# Mutational analysis of a nanobody designed against a DUF4183 protein

The target is a DUF4183 domain-containing protein from Bacillales, and the sequence used may represent a single domain of it.

Target sequence: MINTPKRLYVNLPGTTITTAYTVPALTTTIVKNIHIANNTSVVSTVTIHLVPFGQTAANSNKIIASYPVKPNDSISVDLSSVLHSGDTIQVSQGTASAISVYISGVECV

Starting nanobody (VHH): QLQLVESGGGLVQAGGSMRLSCAASRNIDDYTTGWHRQAPGKQRELVAKIRDETTNYADSVKGRFTISRDNTKNTVYLQMNSLKVEDTAVYYCAAADSYTYKSYWGQGTQVTVSS

A model of the two together, with the target as the first chain:
């Protein structure tokens, strides 16, 4: 088994839920940290799902639910969430181009 | 770019044996290769994987299934012995690039184990 620390996602999510990361074949991913920053002077929300393969984003797999991020501020969430091949991280924000998201983890092949 | 073609699936009685093959379109030395399966209504699961000399198996198949690789033929094999009805699934060959982790998948082959 080879364990590789990796940037799983670094971007500004859209206002509709979209896939940020898909776990590769033959791989288990441990999500370790989600760092979220509001780059604007107004509050914006962030939503994050960890979606098992074959499912869609829904309340049953939502782990951050429209959480308000203060203007010009950031939050950091430490995790040890296990994802299997084909599982996804899906993200959205409430305000266009306001929130940046940096997701770190380990891919175990 | 990397293409994977499975063969060997079909119908077999419980207790029987079957061998799946997966031919790769090019050299696979820098890939982890293996098999996933998905039974109806269940999540897809890892069955076995191989890189170099290292193998890994799902607990449910240990001792019954053997993964191997022929580097001269760029082919990955799954020998399935002592088959059980719960082994019924679509089996997918897969490869992950050891450097980029980009995934490549075969189209799947049905294995049906009858009692």
């Amino acid at each position: 088994m080879i364990n590789t620390p990796k940037r799983l996602y670094v971007n500004l999510p859209g206002t509709t839920i979209t896939t940020a990361y898909t776990v590769p074949a033959l791989t288990t991913t441990i999500v370790k940290n989600i760092h979220i920053a509001n780059n604007t002077s107004v509050v914006s929300t962030v939503t994050i799902h960890l979606v098992p393969f074959g499912q869609t984003a829904a309340n049953s797999n939502k782990i951050i639910a429209s959480y308000p991020v203060k203007p010009n501020d950031s939050i950091s969430v430490d995790l040890s969430s296990v994802l299997h091949s084909g599982d996804t991280i899906q993200v959205s924000q409430g305000t266009a181009s306001a929130i940046s998201v940096y997701i770190s983890g380990v891919e175990c092949v | 770019q990397l293409q994977l073609v499975e063969s060997g699936g079909g119908l077999v009685q419980a207790g029987g044996s079957m061998r799946l093959s997966c031919a790769a379109s090019r050299n696979i030395d820098d890939y982890t290769t293996g098999w996933h399966r998905q039974a109806p209504g269940k999540q897809r699961e890892l069955v076995a994987k191989i890189r170099d000399e290292t193998t890994n198996y799902a607990d449910s198949v240990k001792g019954r299934f053997t993964i191997s690789r022929d580097n001269t033929k760029n082919t990955v094999y799954l020998q399935m012995n002592s088959l059980k009805v719960e082994d019924t699934a679509v089996y997918y060959c897969a490869a992950a690039d050891s450097y980029t982790y980009k995934s490549y998948w075969g189209q799947g082959t049905q294995v049906t184990v009858s009692s």

The site centres on the target loop P24–T27 and extends to both ends of the chain and to F53. Residues are numbered sequentially along each chain, without an antibody scheme. All structures and effects on binding are computational predictions, not measurements.

In the starting model, the binder's T32, H36, L46, K49 and A94 surround target L26, and H36 and K49 also hydrogen-bond to its backbone. Binder Y101, S103 and W105 cover the adjacent target residues P24 and A25. Each variant is built on, and compared with, the best design so far, called the template.

## 1. T33I and S103F

With T33I in CDR1 and S103F in CDR3, the nanobody is a poorer predicted binder. Template T33 only grazes target L26, whereas S103 lies against target P24 and A25 and hydrogen-bonds to the A25 backbone. The variant has no reliable pose, but phenylalanine lacks a hydroxyl and may disrupt that bond.

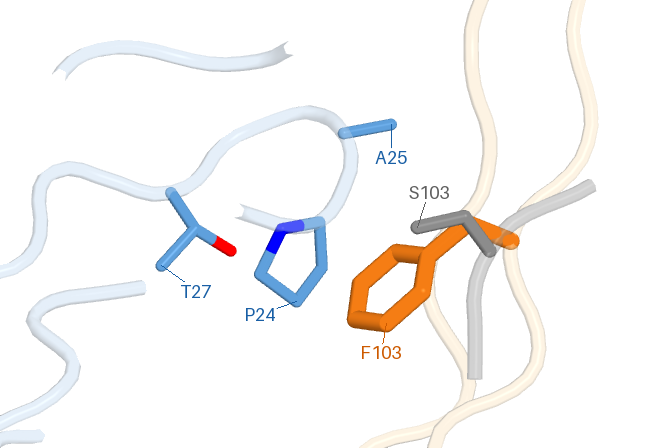
Binder mutation S103F beside target P24, A25 and T27, with the old side chain gray, the new one orange and target residues blue. In every panel, a dashed line is a polar contact in that particular model; the description keeps to bonds found in a majority of the models.

## 2. T32V and Y101D

The combination of T32V in CDR1 and Y101D in CDR3 ranks better and becomes the template. V32 keeps threonine's contacts with target L26 and V109. D101 still touches target P24, but trades tyrosine's hydrogen bond to T4 and packing against E107 and V109 for a salt bridge to K6. That trade may be worthwhile despite the nearby negative charge of target E107, although valine could also contribute.

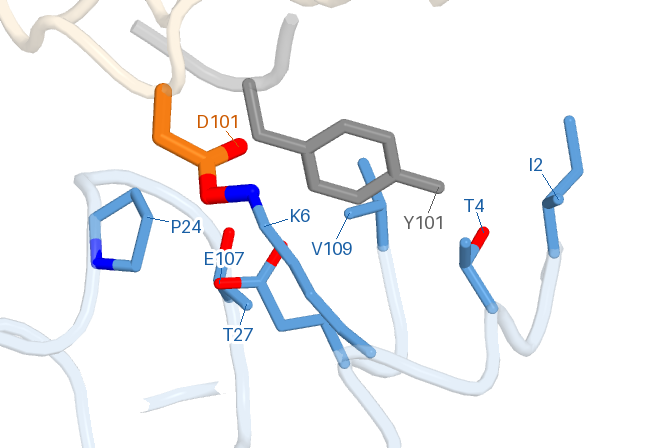
Y101D among target T4, K6, P24, E107 and V109.

## 3. V32L, A94L and S103F

Predicted binding is far weaker with V32L, A94L and S103F. Template V32 and A94, the latter in CDR3, both rest against target L26, while S103 bonds to the target's A25 backbone. Enlarging all three may crowd the loop, though no dependable complex is available to confirm this.

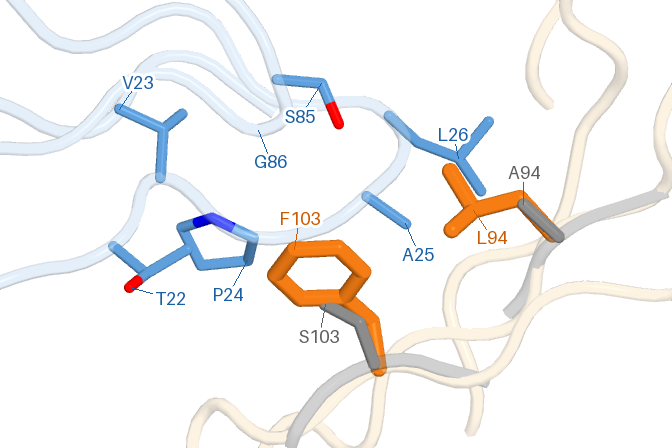
S103F and A94L superimposed on the template pose, near target P24, A25 and L26.

## 4. A96F and S103V

The CDR3 pair A96F and S103V is strongly disfavored by the calculation, and its placement is uncertain. Both original residues contact target A25. Valine cannot form a side-chain hydrogen bond as serine can, and a rigid ring may fit poorly at binder position 96.

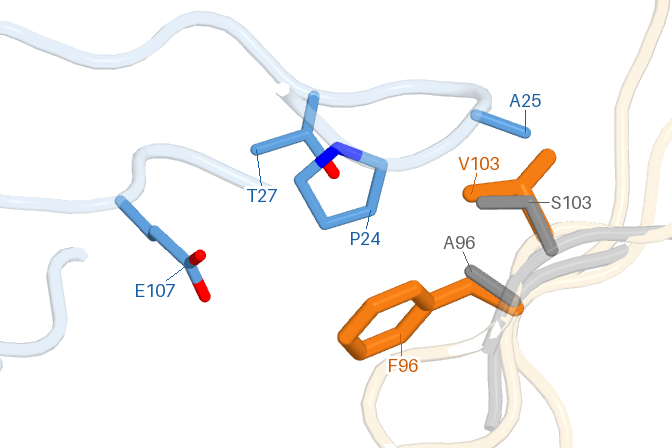
A96F and S103V overlaid on the template pose, with target P24, A25, T27 and E107.

## 5. V32I, D101L and S103G

Together, V32I, D101L and S103G rank far worse and yield no trustworthy pose. Isoleucine adds bulk beside target L26 and V109, leucine removes the charge paired with target K6, and glycine deletes the hydroxyl beside target A25. Their separate costs cannot be determined.

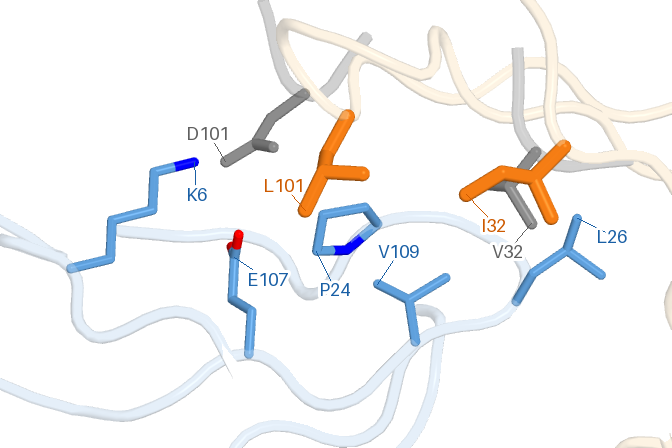
D101L and V32I with target K6, P24, L26, E107 and V109.

## 6. K49W and N56Y

The CDR2 mutations K49W and N56Y are expected to reduce affinity greatly. Template K49 hydrogen-bonds to the backbone of target L26 and lies against L26 and V109, while binder N56 scarcely reaches target M1. The variant cannot be placed reliably, but replacing the flexible, well-engaged lysine seems the likelier cause.

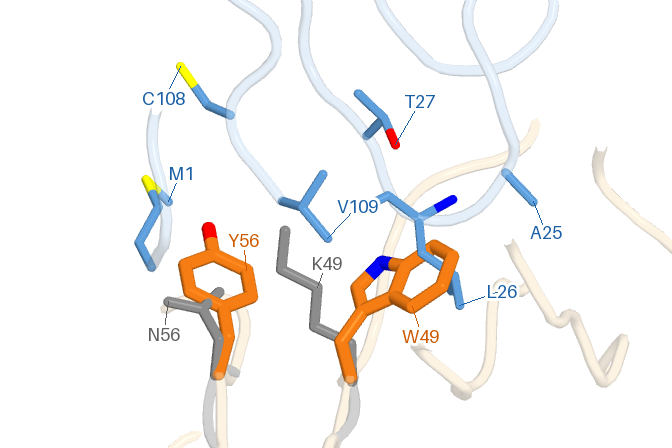
K49W and N56Y laid over the template pose, near target M1, L26 and V109.

## 7. K49T and D101N

A variant carrying K49T and D101N ranks worse. T49 still touches target L26 but loses the backbone hydrogen bond, presumably because threonine is too short. N101 replaces the salt bridge to target K6 with a hydrogen bond and no longer packs against P24. Either mutation could account for the decline.

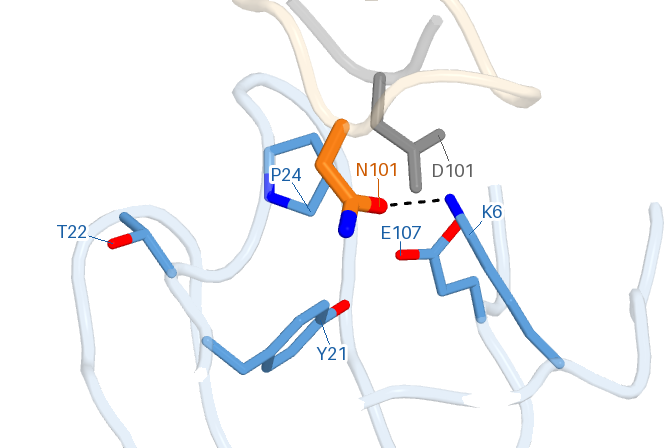
D101N alongside target K6, P24 and E107.

## 8. V32A and R51K

V32A with the CDR2 mutation R51K leaves predicted binding essentially unchanged, so the template is retained. A32 makes only marginal contact with target L26 and V109, and K51 rests against target I2 as arginine does. Unless the two effects cancel, close packing at binder position 32 appears to add little.

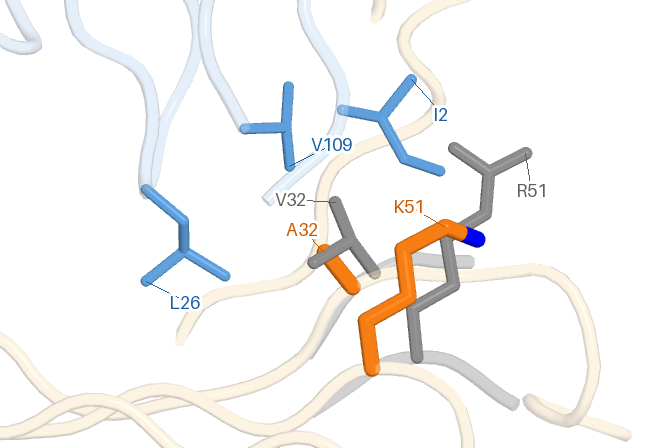
V32A and R51K with target I2, L26 and V109.

## 9. V32L and S103T

Introducing V32L and S103T gives a much poorer predicted binder, with no well-defined pose. Threonine keeps a hydroxyl, but its extra methyl group could disturb the bond to the backbone of target A25. Alternatively, leucine may be too large for valine's place against target L26 and V109.

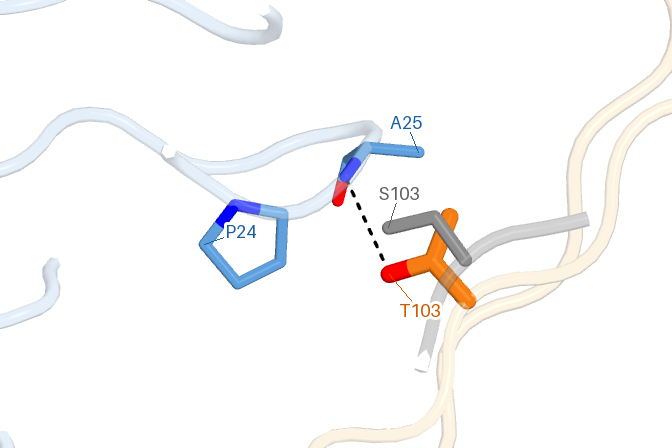
S103T next to target P24 and A25.

## 10. N56T and D101Y

The calculation disfavors N56T combined with the reversion D101Y. T56 loses a faint contact with target M1. Y101 regains its hydrogen bond to target T4 and packs against T4, P24 and E107, but forfeits the K6 salt bridge. Since binder position 56 is peripheral, this suggests, as variant 2 does, that aspartate suits position 101 better than tyrosine.

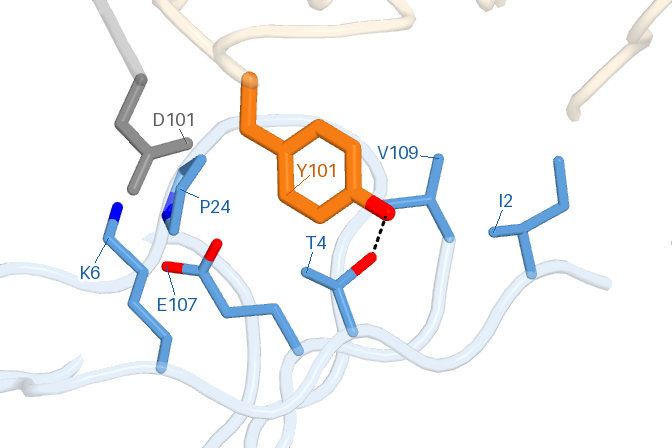
D101Y among target T4, K6, P24 and E107.

## 11. N56D, D101L and S103I

With N56D, D101L and S103I, predicted binding is much weaker. The mutations introduce a charge near target M1, remove the partner of target K6 and put a branched hydrocarbon where serine bonds to target A25. The loss of serine is shared with other poorly ranked variants, but without a credible pose its role remains an inference.

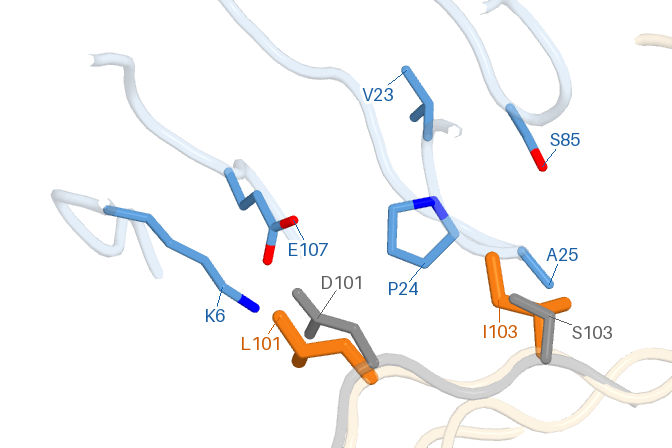
D101L and S103I superimposed on the template pose, with target K6, P24, A25 and E107.

## 12. S98R and S103G

The CDR3 mutations S98R and S103G rank far worse and leave the binding mode unresolved. Template S98 has no persistent contact with the target, so suspicion falls on S103G. Glycine cannot crowd target A25, which suggests that serine's hydrogen bond, or its more restrained backbone, matters beyond its small size.

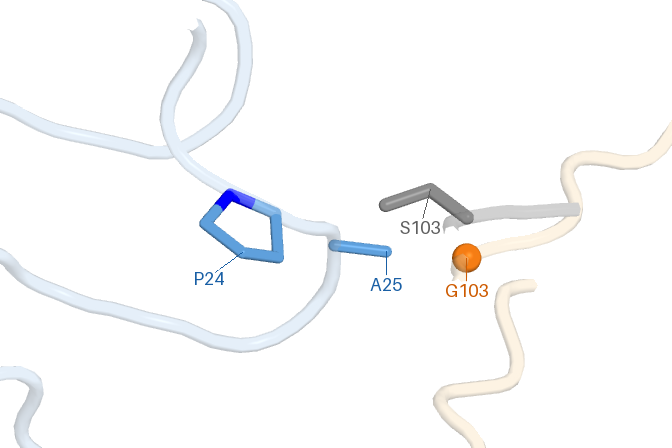
S103G beside target P24 and A25.

## 13. K49H and S103R

A large reduction in affinity is expected from K49H and S103R, for which no convincing complex emerges. Both template residues hydrogen-bond to the target backbone, K49 at L26 and S103 at A25. Histidine may lack lysine's reach, and arginine may not fit in serine's place.

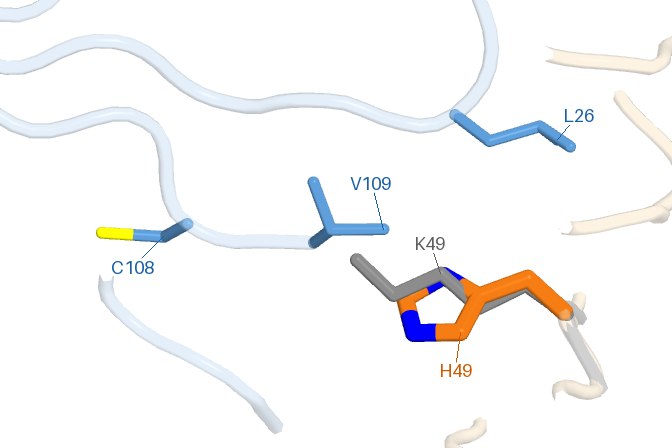
K49H overlaid on the template pose, near target L26, C108 and V109.

## 14. G34N, K49L and D101G

G34N, K49L and D101G are heavily disfavored by the calculation, and the pose is unreliable. Template G34, in CDR1, just brushes target L26 and may have little room for a side chain. Leucine lacks the amine with which lysine can bond to that residue's backbone, and glycine removes the binder side chain that meets target K6 and P24.

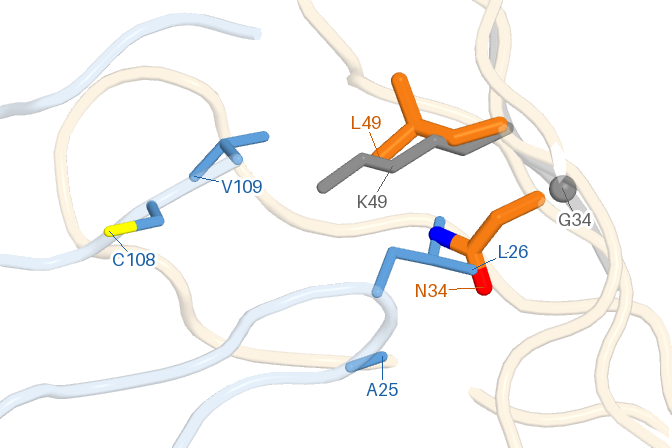
K49L and G34N laid over the template pose, with target A25, L26, C108 and V109.

## 15. T54I and A96L

Predicted binding is stronger with T54I in CDR2 and A96L in CDR3, and both are carried forward. Whereas A96 touches target A25, the longer L96 reaches target V109. I54 loses threonine's slight contact with target M1. Hydrophobic packing by leucine is therefore the more plausible source of the gain, though it is not tested alone.

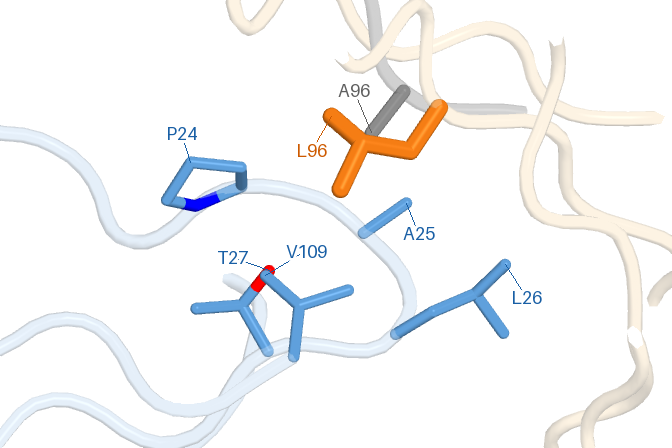
A96L among target P24, A25, L26 and V109.

## 16. G34I and S103R

Adding G34I and S103R produces a far poorer predicted binder that cannot be positioned with confidence. Large side chains replace the glycine bordering target L26 and the serine bonded to target A25. They may prevent the loop from settling against the nanobody.

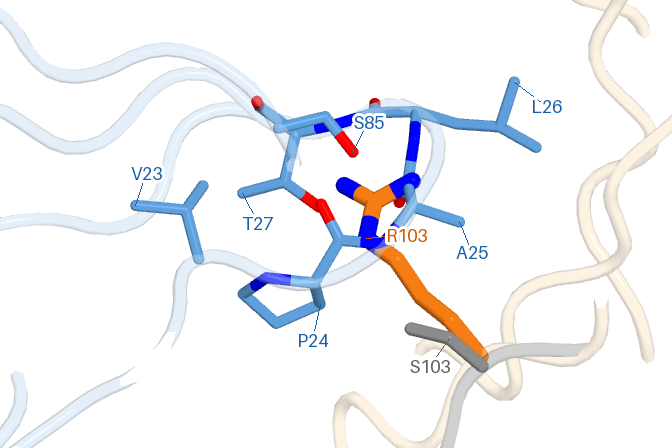
S103R superimposed on the template pose, near target P24, A25, L26 and S85.

## 17. K49L and A95L

The variant with K49L and A95L ranks much worse, and its geometry is uncertain. L49 cannot reproduce lysine's side-chain bond to the target L26 backbone. Template A95, in CDR3, only skims target A25 and L26, so its contacts say little about the effect of leucine there.

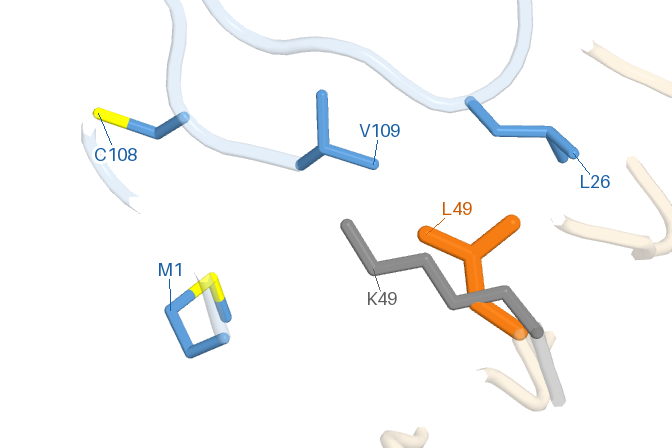
K49L overlaid on the template pose, with target M1, L26, C108 and V109.

## 18. D29I, S98R and D101M

D29I in CDR1, together with S98R and D101M in CDR3, is expected to enhance affinity, and all three are kept. Binder positions 29 and 98 make no lasting target contact before or after mutation. M101 gives up the salt bridge to target K6, but packs against P24 and carries no negative charge near E107. Packing and relief of repulsion may outweigh the lost bridge, although indirect effects of the other mutations remain possible.

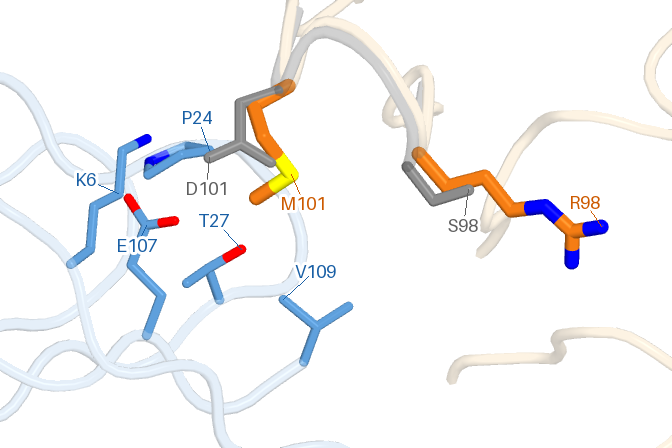
D101M and S98R with target K6, P24, T27, E107 and V109.

## The final design and the preferences of the target

Variant 18 is the best design overall. It carries D29I, T32V, T54I, A96L, S98R and Y101M relative to the starting nanobody, ranks far better than that design and has a confidently predicted interface.

Final sequence: QLQLVESGGGLVQAGGSMRLSCAASRNIIDYVTGWHRQAPGKQRELVAKIRDEITNYADSVKGRFTISRDNTKNTVYLQMNSLKVEDTAVYYCAALDRYTMKSYWGQGTQVTVSS

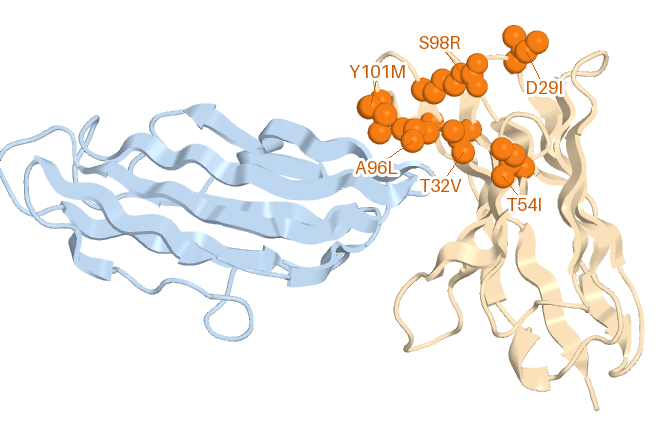
The whole final complex, with the target pale blue, the binder pale orange and side chains that differ from the start as orange spheres.

The predictions favor a binder that encloses target L26 and hydrogen-bonds to the backbone of its loop. Binder V32, L46 and A94 supply nonpolar packing, H36 and K49 bond to the L26 backbone, and S103 bonds to that of A25. Binder W105, R44 and R51 contact target A25, F53 and I2, respectively. The framework residues among these are never varied, so their alternatives are unknown.

The most consistent preferences are for the long lysine at binder position 49 and the small, polar serine at 103. Every variant replacing either ranks worse, although each also carries other mutations. Enlarging binder G34, A94 or A95, or exceeding valine's size at 32, occurs only in such variants, so these changes warrant caution without being individually implicated.

There is more latitude near target P24 and V109. The favored designs have leucine at binder position 96, and methionine or aspartate in place of tyrosine at 101, where a salt bridge appears dispensable. Overall, the predictions favor flexible nonpolar side chains at these two positions, with K49 and S103 preserved and no added bulk around target L26.